Substitutions in a minibinder against a Planctomycetia RyR domain protein

The target was an RyR domain protein from Planctomycetia, possibly a single domain of it: MAYSKEAVARVCHETLRAFCQTIGDKSLAPWEEAPEWQRASSLQAVEFGLRHPDATARDNHDAWVEAKRADGWRFGEVKDADLKTHPCLVSFDQLPPEQQAKDALIAAVVASLRGLLG

The starting design was a 94-residue minibinder: MKKITEKELKKILKKIFKALIEQLKKWISLRFNKNLMEQMRAIFDANIDTLMEEGFIPKEKKDKYNKIKDELLEENKELLEKLAKEVEEEEKKQ

Predicted starting complex, target first:
Amino acid sequence: MAYSKEAVARVCHETLRAFCQTIGDKSLAPWEEAPEWQRASSLQAVEFGLRHPDATARDNHDAWVEAKRADGWRFGEVKDADLKTHPCLVSFDQLPPEQQAKDALIAAVVASLRGLLG
Amino acid sequence: MKKITEKELKKILKKIFKALIEQLKKWISLRFNKNLMEQMRAIFDANIDTLMEEGFIPKEKKDKYNKIKDELLEENKELLEKLAKEVEEEEKKQ
């Protein structure tokens, strides 16, 4: 049996959370306490990376933006799940460097586990 | 169920390492702190711990997998120390 997409998503989420903590960003909750929209973002990233093995960090971000907007999210300076606003709903080139690094890390983790999903 | 081998874990950690180092080199003023060794260790620890909790890695081999992590960090110690100095130098310009 291949490992589930949810297991890969949790690995991706927790690796990303540790990176965020090392740069002072504590906005990601532990996977078990994470709200559904945070878990859904990790699952979307895994599914995208499986479909697009050569995806760049820009491609990952663009796919995330498309998924968020399809779910009714829009730009807002504060991450707010009730209002569905998110400060990263901008173009990849407008992202601060640390946000671009998050996309690169996600891509690396998903790519490293693709062969295990059978 | 197939488990991640020691060789496969080393590849996972190398991919994570490469991705973050390439970003640091592009963005030397990125908010990595001057203790890059400990930052990278924390990221690797979270990856390994979660892989173990999800069953990708056997729990009884934790010490062996941690040795792979430690060896990879030691192999790259000079690079990490060089980059940490560059981060410190860049911060002094501000």

All structures and binding effects described here came from computational prediction, not from laboratory experiments.

Two binder helices lay against a largely helical site. The first set Ile12, Ile16 and Gln23 along the target's Ala101 to Ser112 stretch. The second placed Gln39, Ile43 and Asn47 against the target's Thr22, Phe19 and Thr15, respectively, while its Glu53 and Glu54 formed salt bridges with the target's Arg10. Binder loops reached the target's Tyr3, Pro97 and Leu116.

1. Changing isoleucine 16 to alanine was predicted to be strongly deleterious. This first-helix isoleucine had rested against the target's Leu105 and Val109, whereas alanine only grazed Ala108 and Ser112. A methyl group was probably too short to reach that hydrophobic patch.

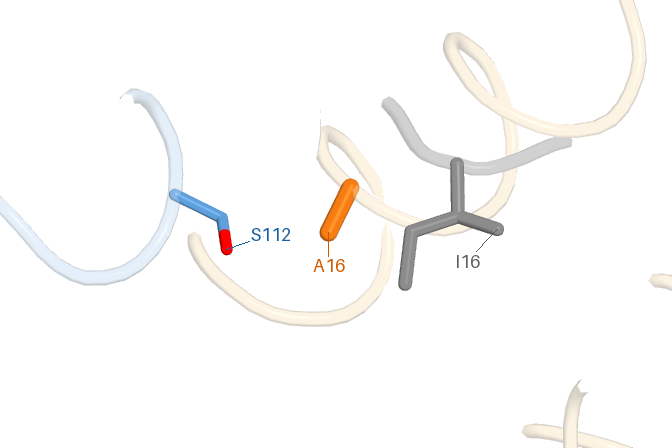
Isoleucine 16 to alanine near the target's Ser112, with the old binder overlaid on the new pose, the old side chain gray, the new one orange and target residues blue. Dashes in these pictures mark polar contacts in a single prediction; the text follows the consensus of the predictions, so the two can differ.

2. Tryptophan 27 to leucine, isoleucine 43 to leucine and glutamate 53 to tryptophan together ranked far worse. Both leucines touched the target's Phe19, but Trp53 met the target's Arg10 without the charge needed for a salt bridge. That loss may have mattered, though no substitution was tested alone.

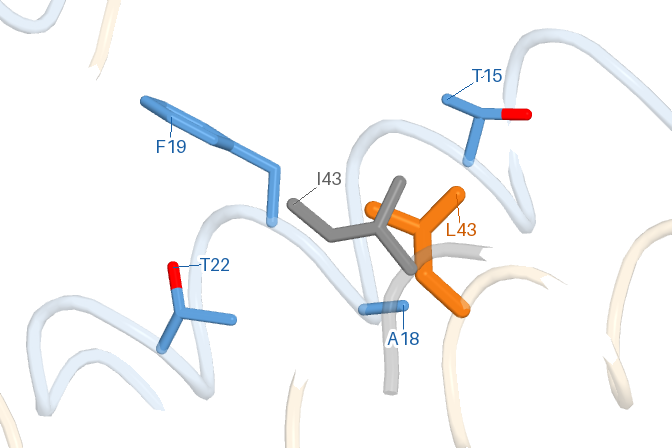
Isoleucine 43 to leucine beside the target's Ala18 and Phe19.

3. A variant combining isoleucine 16 to leucine, arginine 31 to isoleucine and glutamine 39 to arginine ranked worse. Leu16 traded the target's Leu105 for Ser112, and Arg39 hydrogen-bonded only to the backbone of the target's Thr22. Loop residue Ile31 reached the target's Phe19, apparently without compensating.

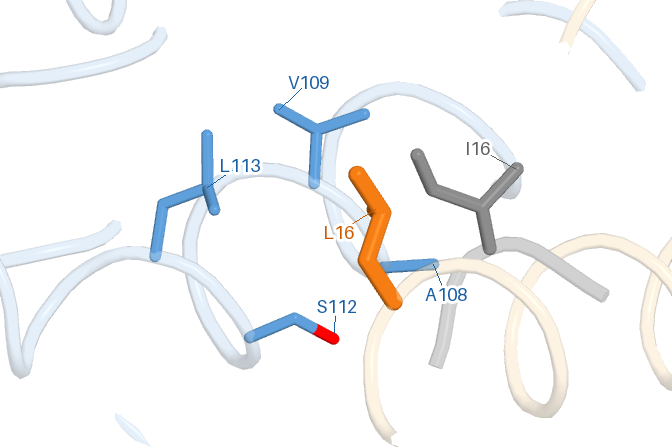
Isoleucine 16 to leucine near the target's Val109 and Ser112, with the old binder overlaid on the new pose.

4. Isoleucine 12 to leucine was predicted to be neutral. Leucine kept this first-helix position against the target's Ser112 and added Ala108, while a few contacts elsewhere lapsed. Either aliphatic shape seemed to suit these small target residues.

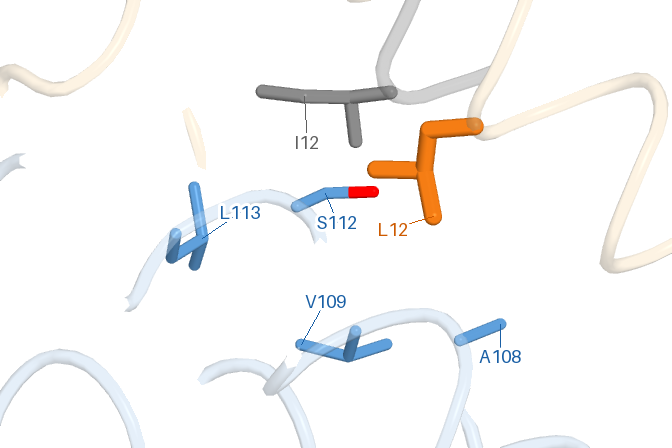
Isoleucine 12 to leucine beside the target's Ala108 and Ser112.

5. Together, threonine 50 to isoleucine, glutamate 54 to tryptophan and glycine 55 to methionine were expected to hurt greatly. The binder shifted, and Ile50 lacked threonine's contact with the target's Val11. Trp54 gave up the salt bridge to the target's Arg10, and Met55 lost the backbone hydrogen bond to the target's Tyr3. Any of these could have contributed.

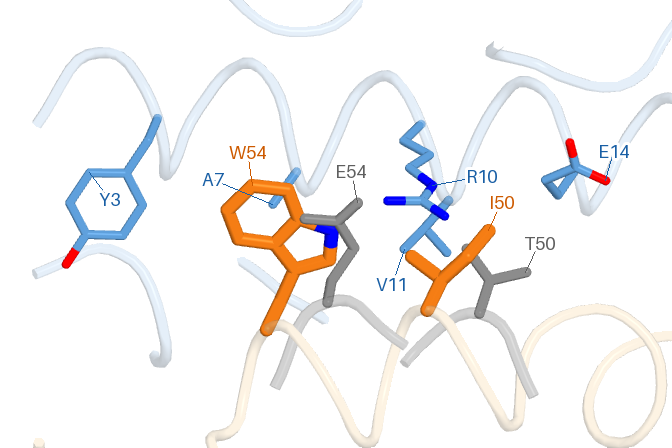
Glutamate 54 to tryptophan and threonine 50 to isoleucine near the target's Ala7, Arg10 and Glu14.

6. With lysine 3 to asparagine, the ranking hardly moved. Lysine, in the opening loop, had only brushed the target's Tyr3, and asparagine made no lasting contact, so little seemed at stake.

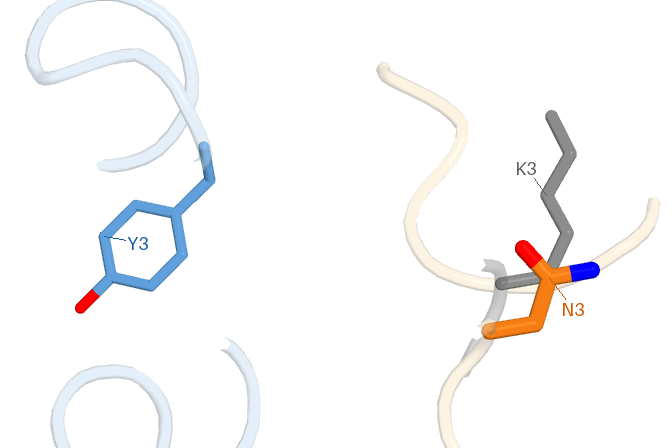
Lysine 3 to asparagine near the target's Tyr3.

7. Isoleucine 43 to alanine ranked far worse. Isoleucine had pressed against the target's Phe19 from the second helix, and without it the binder could not be placed reliably. This lone substitution suggested that covering the aromatic ring helped anchor the interface.

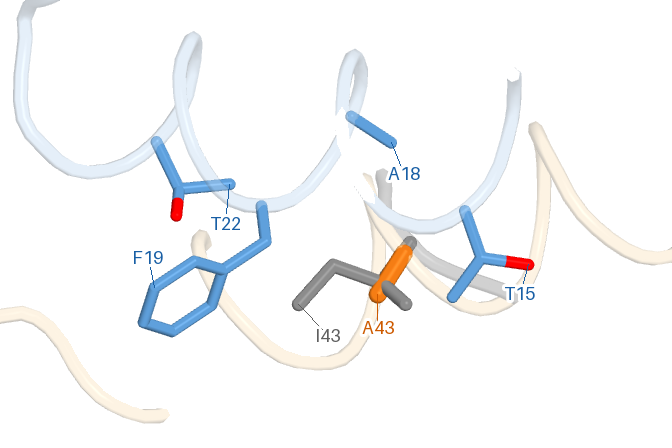
Isoleucine 43 to alanine by the target's Ala18 and Phe19.

8. The substitution of lysine 3 to tryptophan was predicted to be neutral. Even this large ring merely skimmed the target's Tyr3, as lysine had, again suggesting a peripheral side chain.

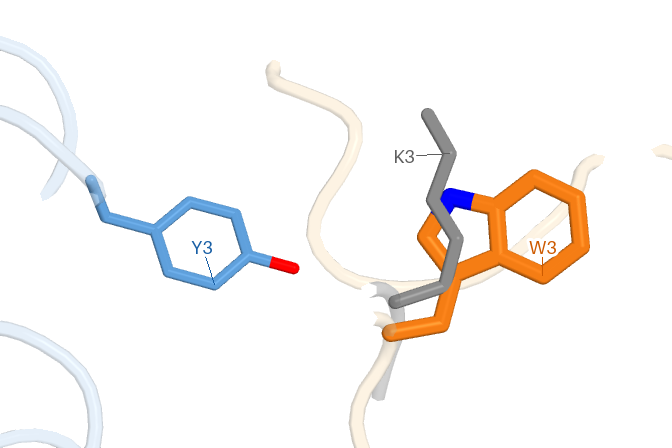
Lysine 3 to tryptophan near the target's Tyr3.

9. Glutamine 39 to phenylalanine, leucine 51 to isoleucine and glutamate 54 to lysine were jointly predicted to be strongly deleterious. In a shifted pose, Phe39 lay against the target's Thr22 without hydrogen bonding, and Ile51 left the target's Val11 and Leu113 for Tyr3. Lys54 lost the salt bridge and may have been repelled by the target's Arg10.

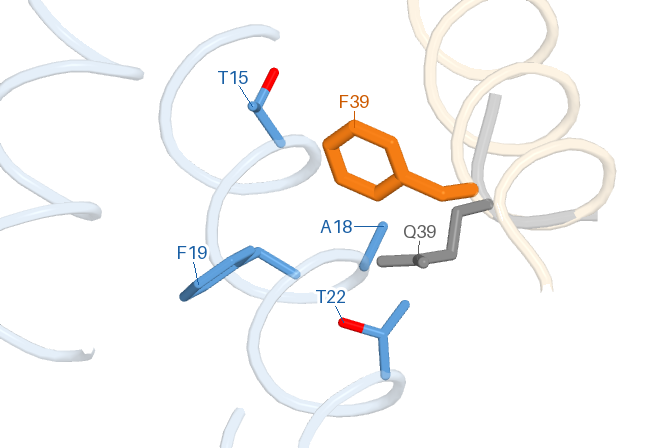
Glutamine 39 to phenylalanine near the target's Ala18, Phe19 and Thr22, with the old binder overlaid on the new pose.

10. Lysine 2 to arginine ranked better and was carried forward in the best design so far. Arginine lacked lysine's backbone hydrogen bond to the target's Tyr3 and only grazed Leu116. Elsewhere, the binder's Lys15 gained the target's Ala108 and Ala111, and the binder's Trp27 gained Gln100, but other contacts disappeared. These mixed changes did not clearly explain the improvement.

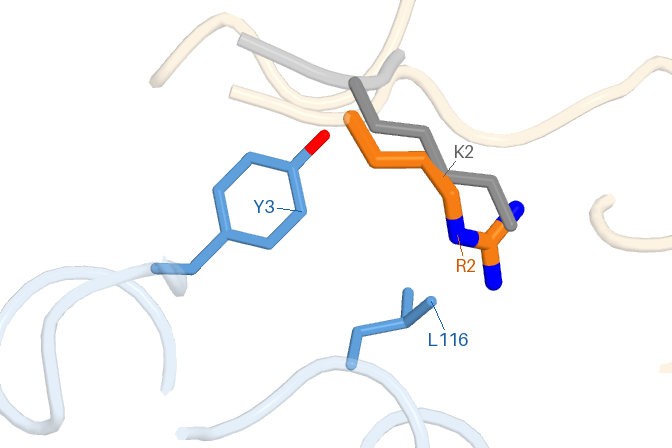
Lysine 2 to arginine near the target's Tyr3 and Leu116.

11. Combining leucine 20 to tryptophan, threonine 50 to aspartate and glycine 55 to isoleucine was expected to hurt badly. No dependable binding position emerged. Tryptophan might have crowded the space leucine filled by the target's Phe19 and Leu105, or aspartate might have been repelled by the target's Glu14.

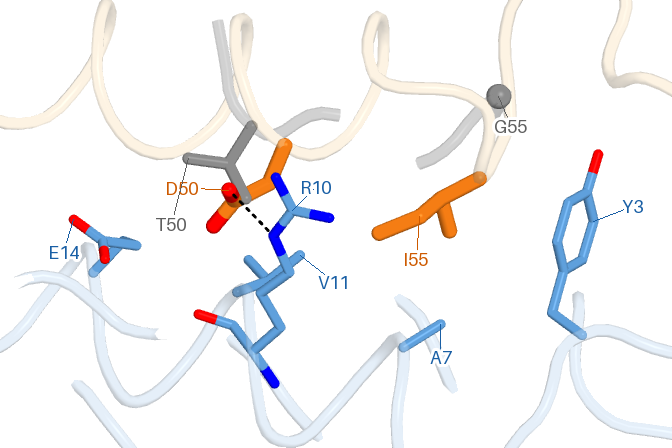
Threonine 50 to aspartate and glycine 55 to isoleucine near the target's Tyr3, Arg10 and Glu14.

12. Arginine 2 to alanine, alanine 19 to glycine and isoleucine 43 to aspartate ranked far worse as a set. The binder's placement became uncertain. Aspartate replaced a hydrophobic partner of the target's Phe19 with a charge, a plausible cause, though glycine could also have loosened the first helix.

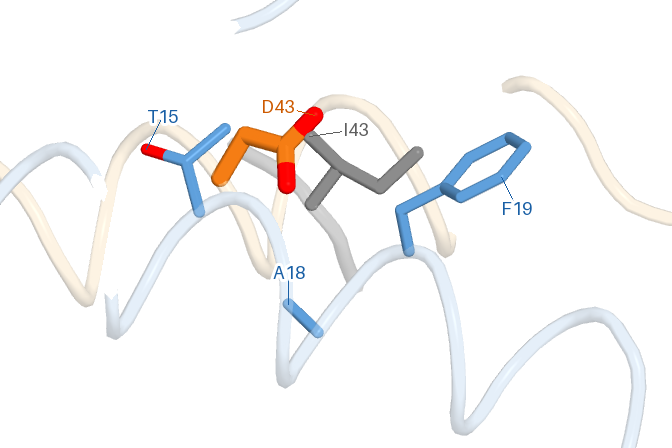
Isoleucine 43 to aspartate near the target's Thr15, Ala18 and Phe19.

13. Glutamine 23 to phenylalanine was predicted to be deleterious. The ring retained glutamine's contacts with the target's Ala101 and Ala104 and added Phe92 and Gln100. However, the binder's Trp27 lost its hydrogen bond and packing with Gln100, and the binder's Leu30 left the target's Glu98. The added bulk may have disturbed this neighboring loop.

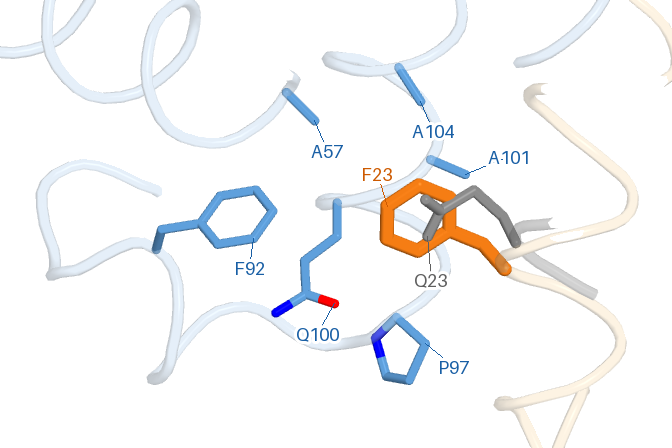
Glutamine 23 to phenylalanine among the target's Phe92, Gln100, Ala101 and Ala104.

14. A variant carrying isoleucine 12 to arginine, isoleucine 43 to glutamate and alanine 46 to isoleucine ranked far worse. It had no trustworthy pose. Charges replaced the nonpolar groups facing the target's Ser112 and Phe19, which probably disfavored burial, although the larger Ile46 could also have interfered.

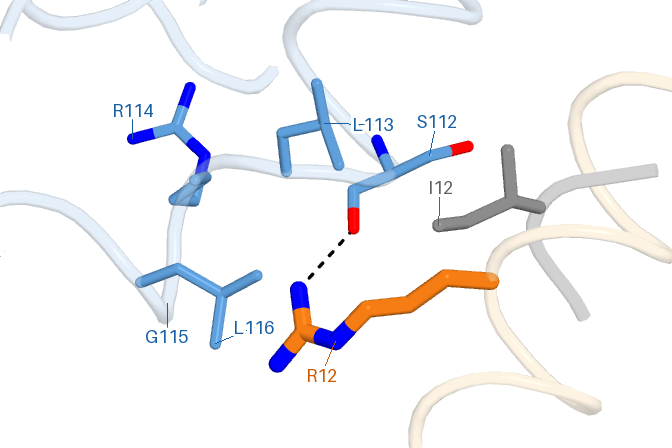
Isoleucine 12 to arginine near the target's Ser112 and Leu116.

15. Isoleucine 43 to valine, leucine 51 to isoleucine and phenylalanine 56 to valine were expected to hurt severely in combination. Val43 still touched the target's Phe19, and Ile51 the target's Val11, but loop residue Val56 kept only Tyr3, losing Ala7 and Val11. Smaller side chains may have left gaps despite staying hydrophobic.

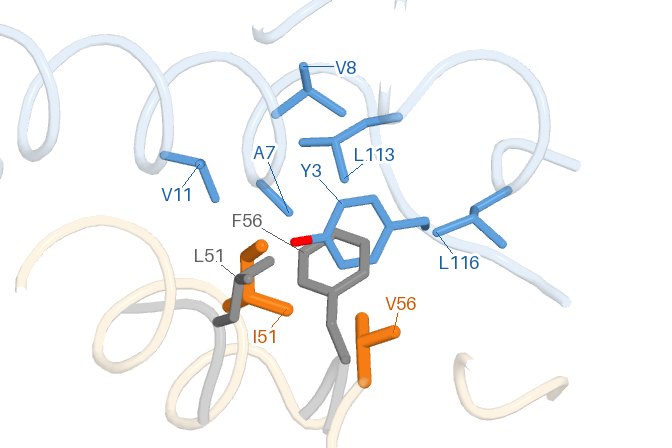
Phenylalanine 56 to valine and leucine 51 to isoleucine near the target's Tyr3, Ala7 and Val11.

16. Isoleucine 16 to leucine, with arginine 31 to glutamine and asparagine 33 to aspartate, ranked worse. The pose moved, and Leu16 again exchanged the target's Leu105 for Ser112. The other two positions went from faint contact to nothing steady. The recurrence hinted that isoleucine's branching fitted better, but leucine was never tested alone.

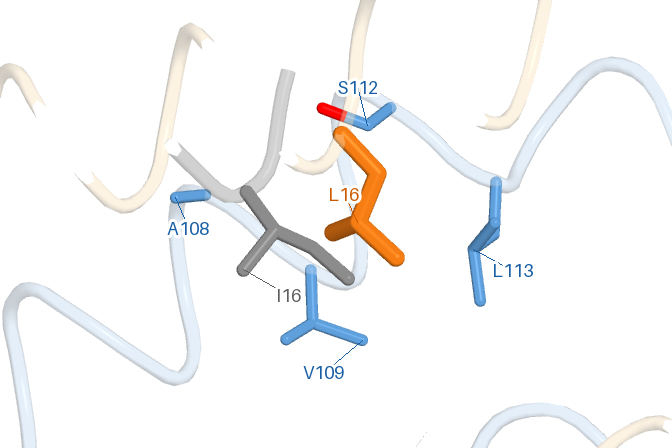
Isoleucine 16 to leucine by the target's Val109 and Ser112, with the old binder overlaid on the new pose.

17. On its own, glutamate 54 to tyrosine was predicted to be strongly deleterious. Tyrosine still touched the target's Arg10 but lost the salt bridge and the contact with Ala7. The binder's Glu53 also lost its bridge to Arg10. Negative charge here seemed important, consistent with the earlier tryptophan and lysine variants.

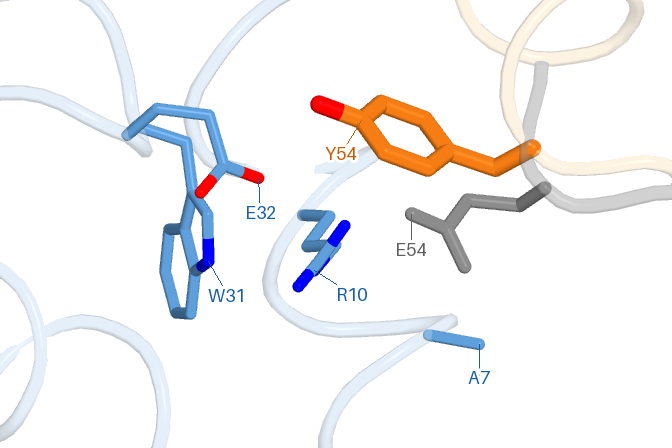
Glutamate 54 to tyrosine beside the target's Ala7 and Arg10.

18. Tryptophan 27 to asparagine, asparagine 47 to phenylalanine and threonine 50 to isoleucine were together predicted to be beneficial, and all entered the best design so far. Phe47 gave up asparagine's hydrogen bond to the target's Thr15 but stayed against it and reached Val11 and Val109. Ile50 kept threonine's contacts with the target's Arg10, Val11 and Glu14, while Asn27 retained the target's Pro97 and lost Gln100. Broader hydrophobic packing may have helped, but no substitution could be credited individually.

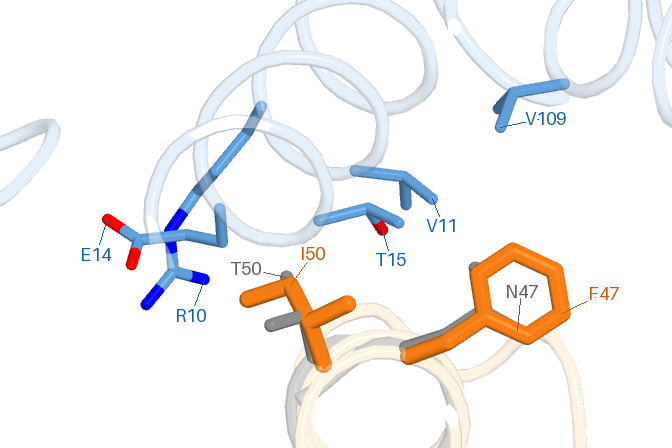
Threonine 50 to isoleucine and asparagine 47 to phenylalanine near the target's Val11, Glu14, Thr15 and Val109.

19. Phenylalanine 32 to isoleucine ranked about the same and was not kept. This loop position exchanged a glancing touch on the target's Thr22 for packing against its Ile23, apparently with little consequence.

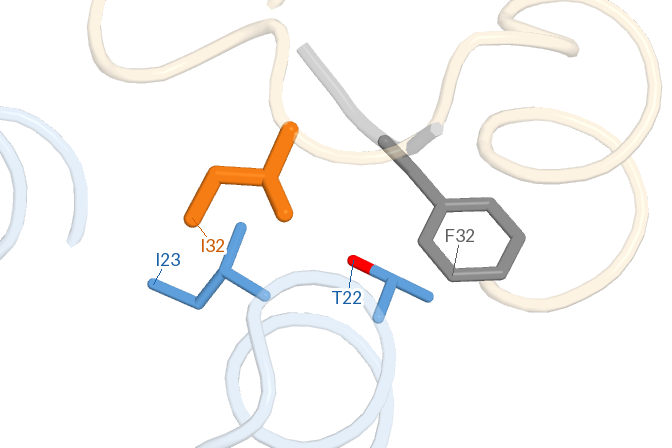
Phenylalanine 32 to isoleucine near the target's Thr22 and Ile23.

The best design overall was variant 18, carrying Arg2, Asn27, Phe47 and Ile50. It ranked far better than the start and had a confidently predicted interface.

Its sequence was: MRKITEKELKKILKKIFKALIEQLKKNISLRFNKNLMEQMRAIFDAFIDILMEEGFIPKEKKDKYNKIKDELLEENKELLEKLAKEVEEEEKKQ

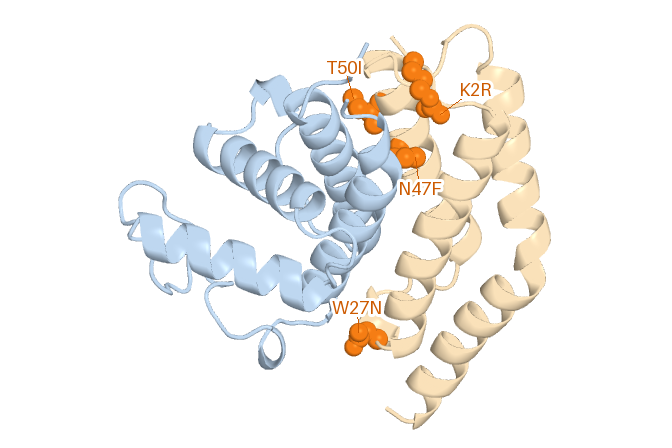
The final complex, with the target pale blue, the binder pale orange and side chains that differ from the start as orange spheres.

For this target, the predictions favored well-fitted hydrophobic side chains alongside a charge pair. The clearest binder preferences were isoleucine at 16 against the target's Val109, isoleucine at 43 against its Phe19, and glutamate at 54 against its Arg10. Arginine was favored over lysine at binder position 2, and Phe47 and Ile50 by the target's Val11 were favored as a set with Asn27. Grouped substitutions gave weaker support for keeping the binder's Leu20, Gln39, Leu51, Glu53, Gly55 and Phe56. Binder positions 3, 12 and 32 tolerated the single substitutions tried. The predictions argued against shrinking 16 or 43, placing charge against the target's Phe19, removing the acid at 54, or putting a bulky ring at 23.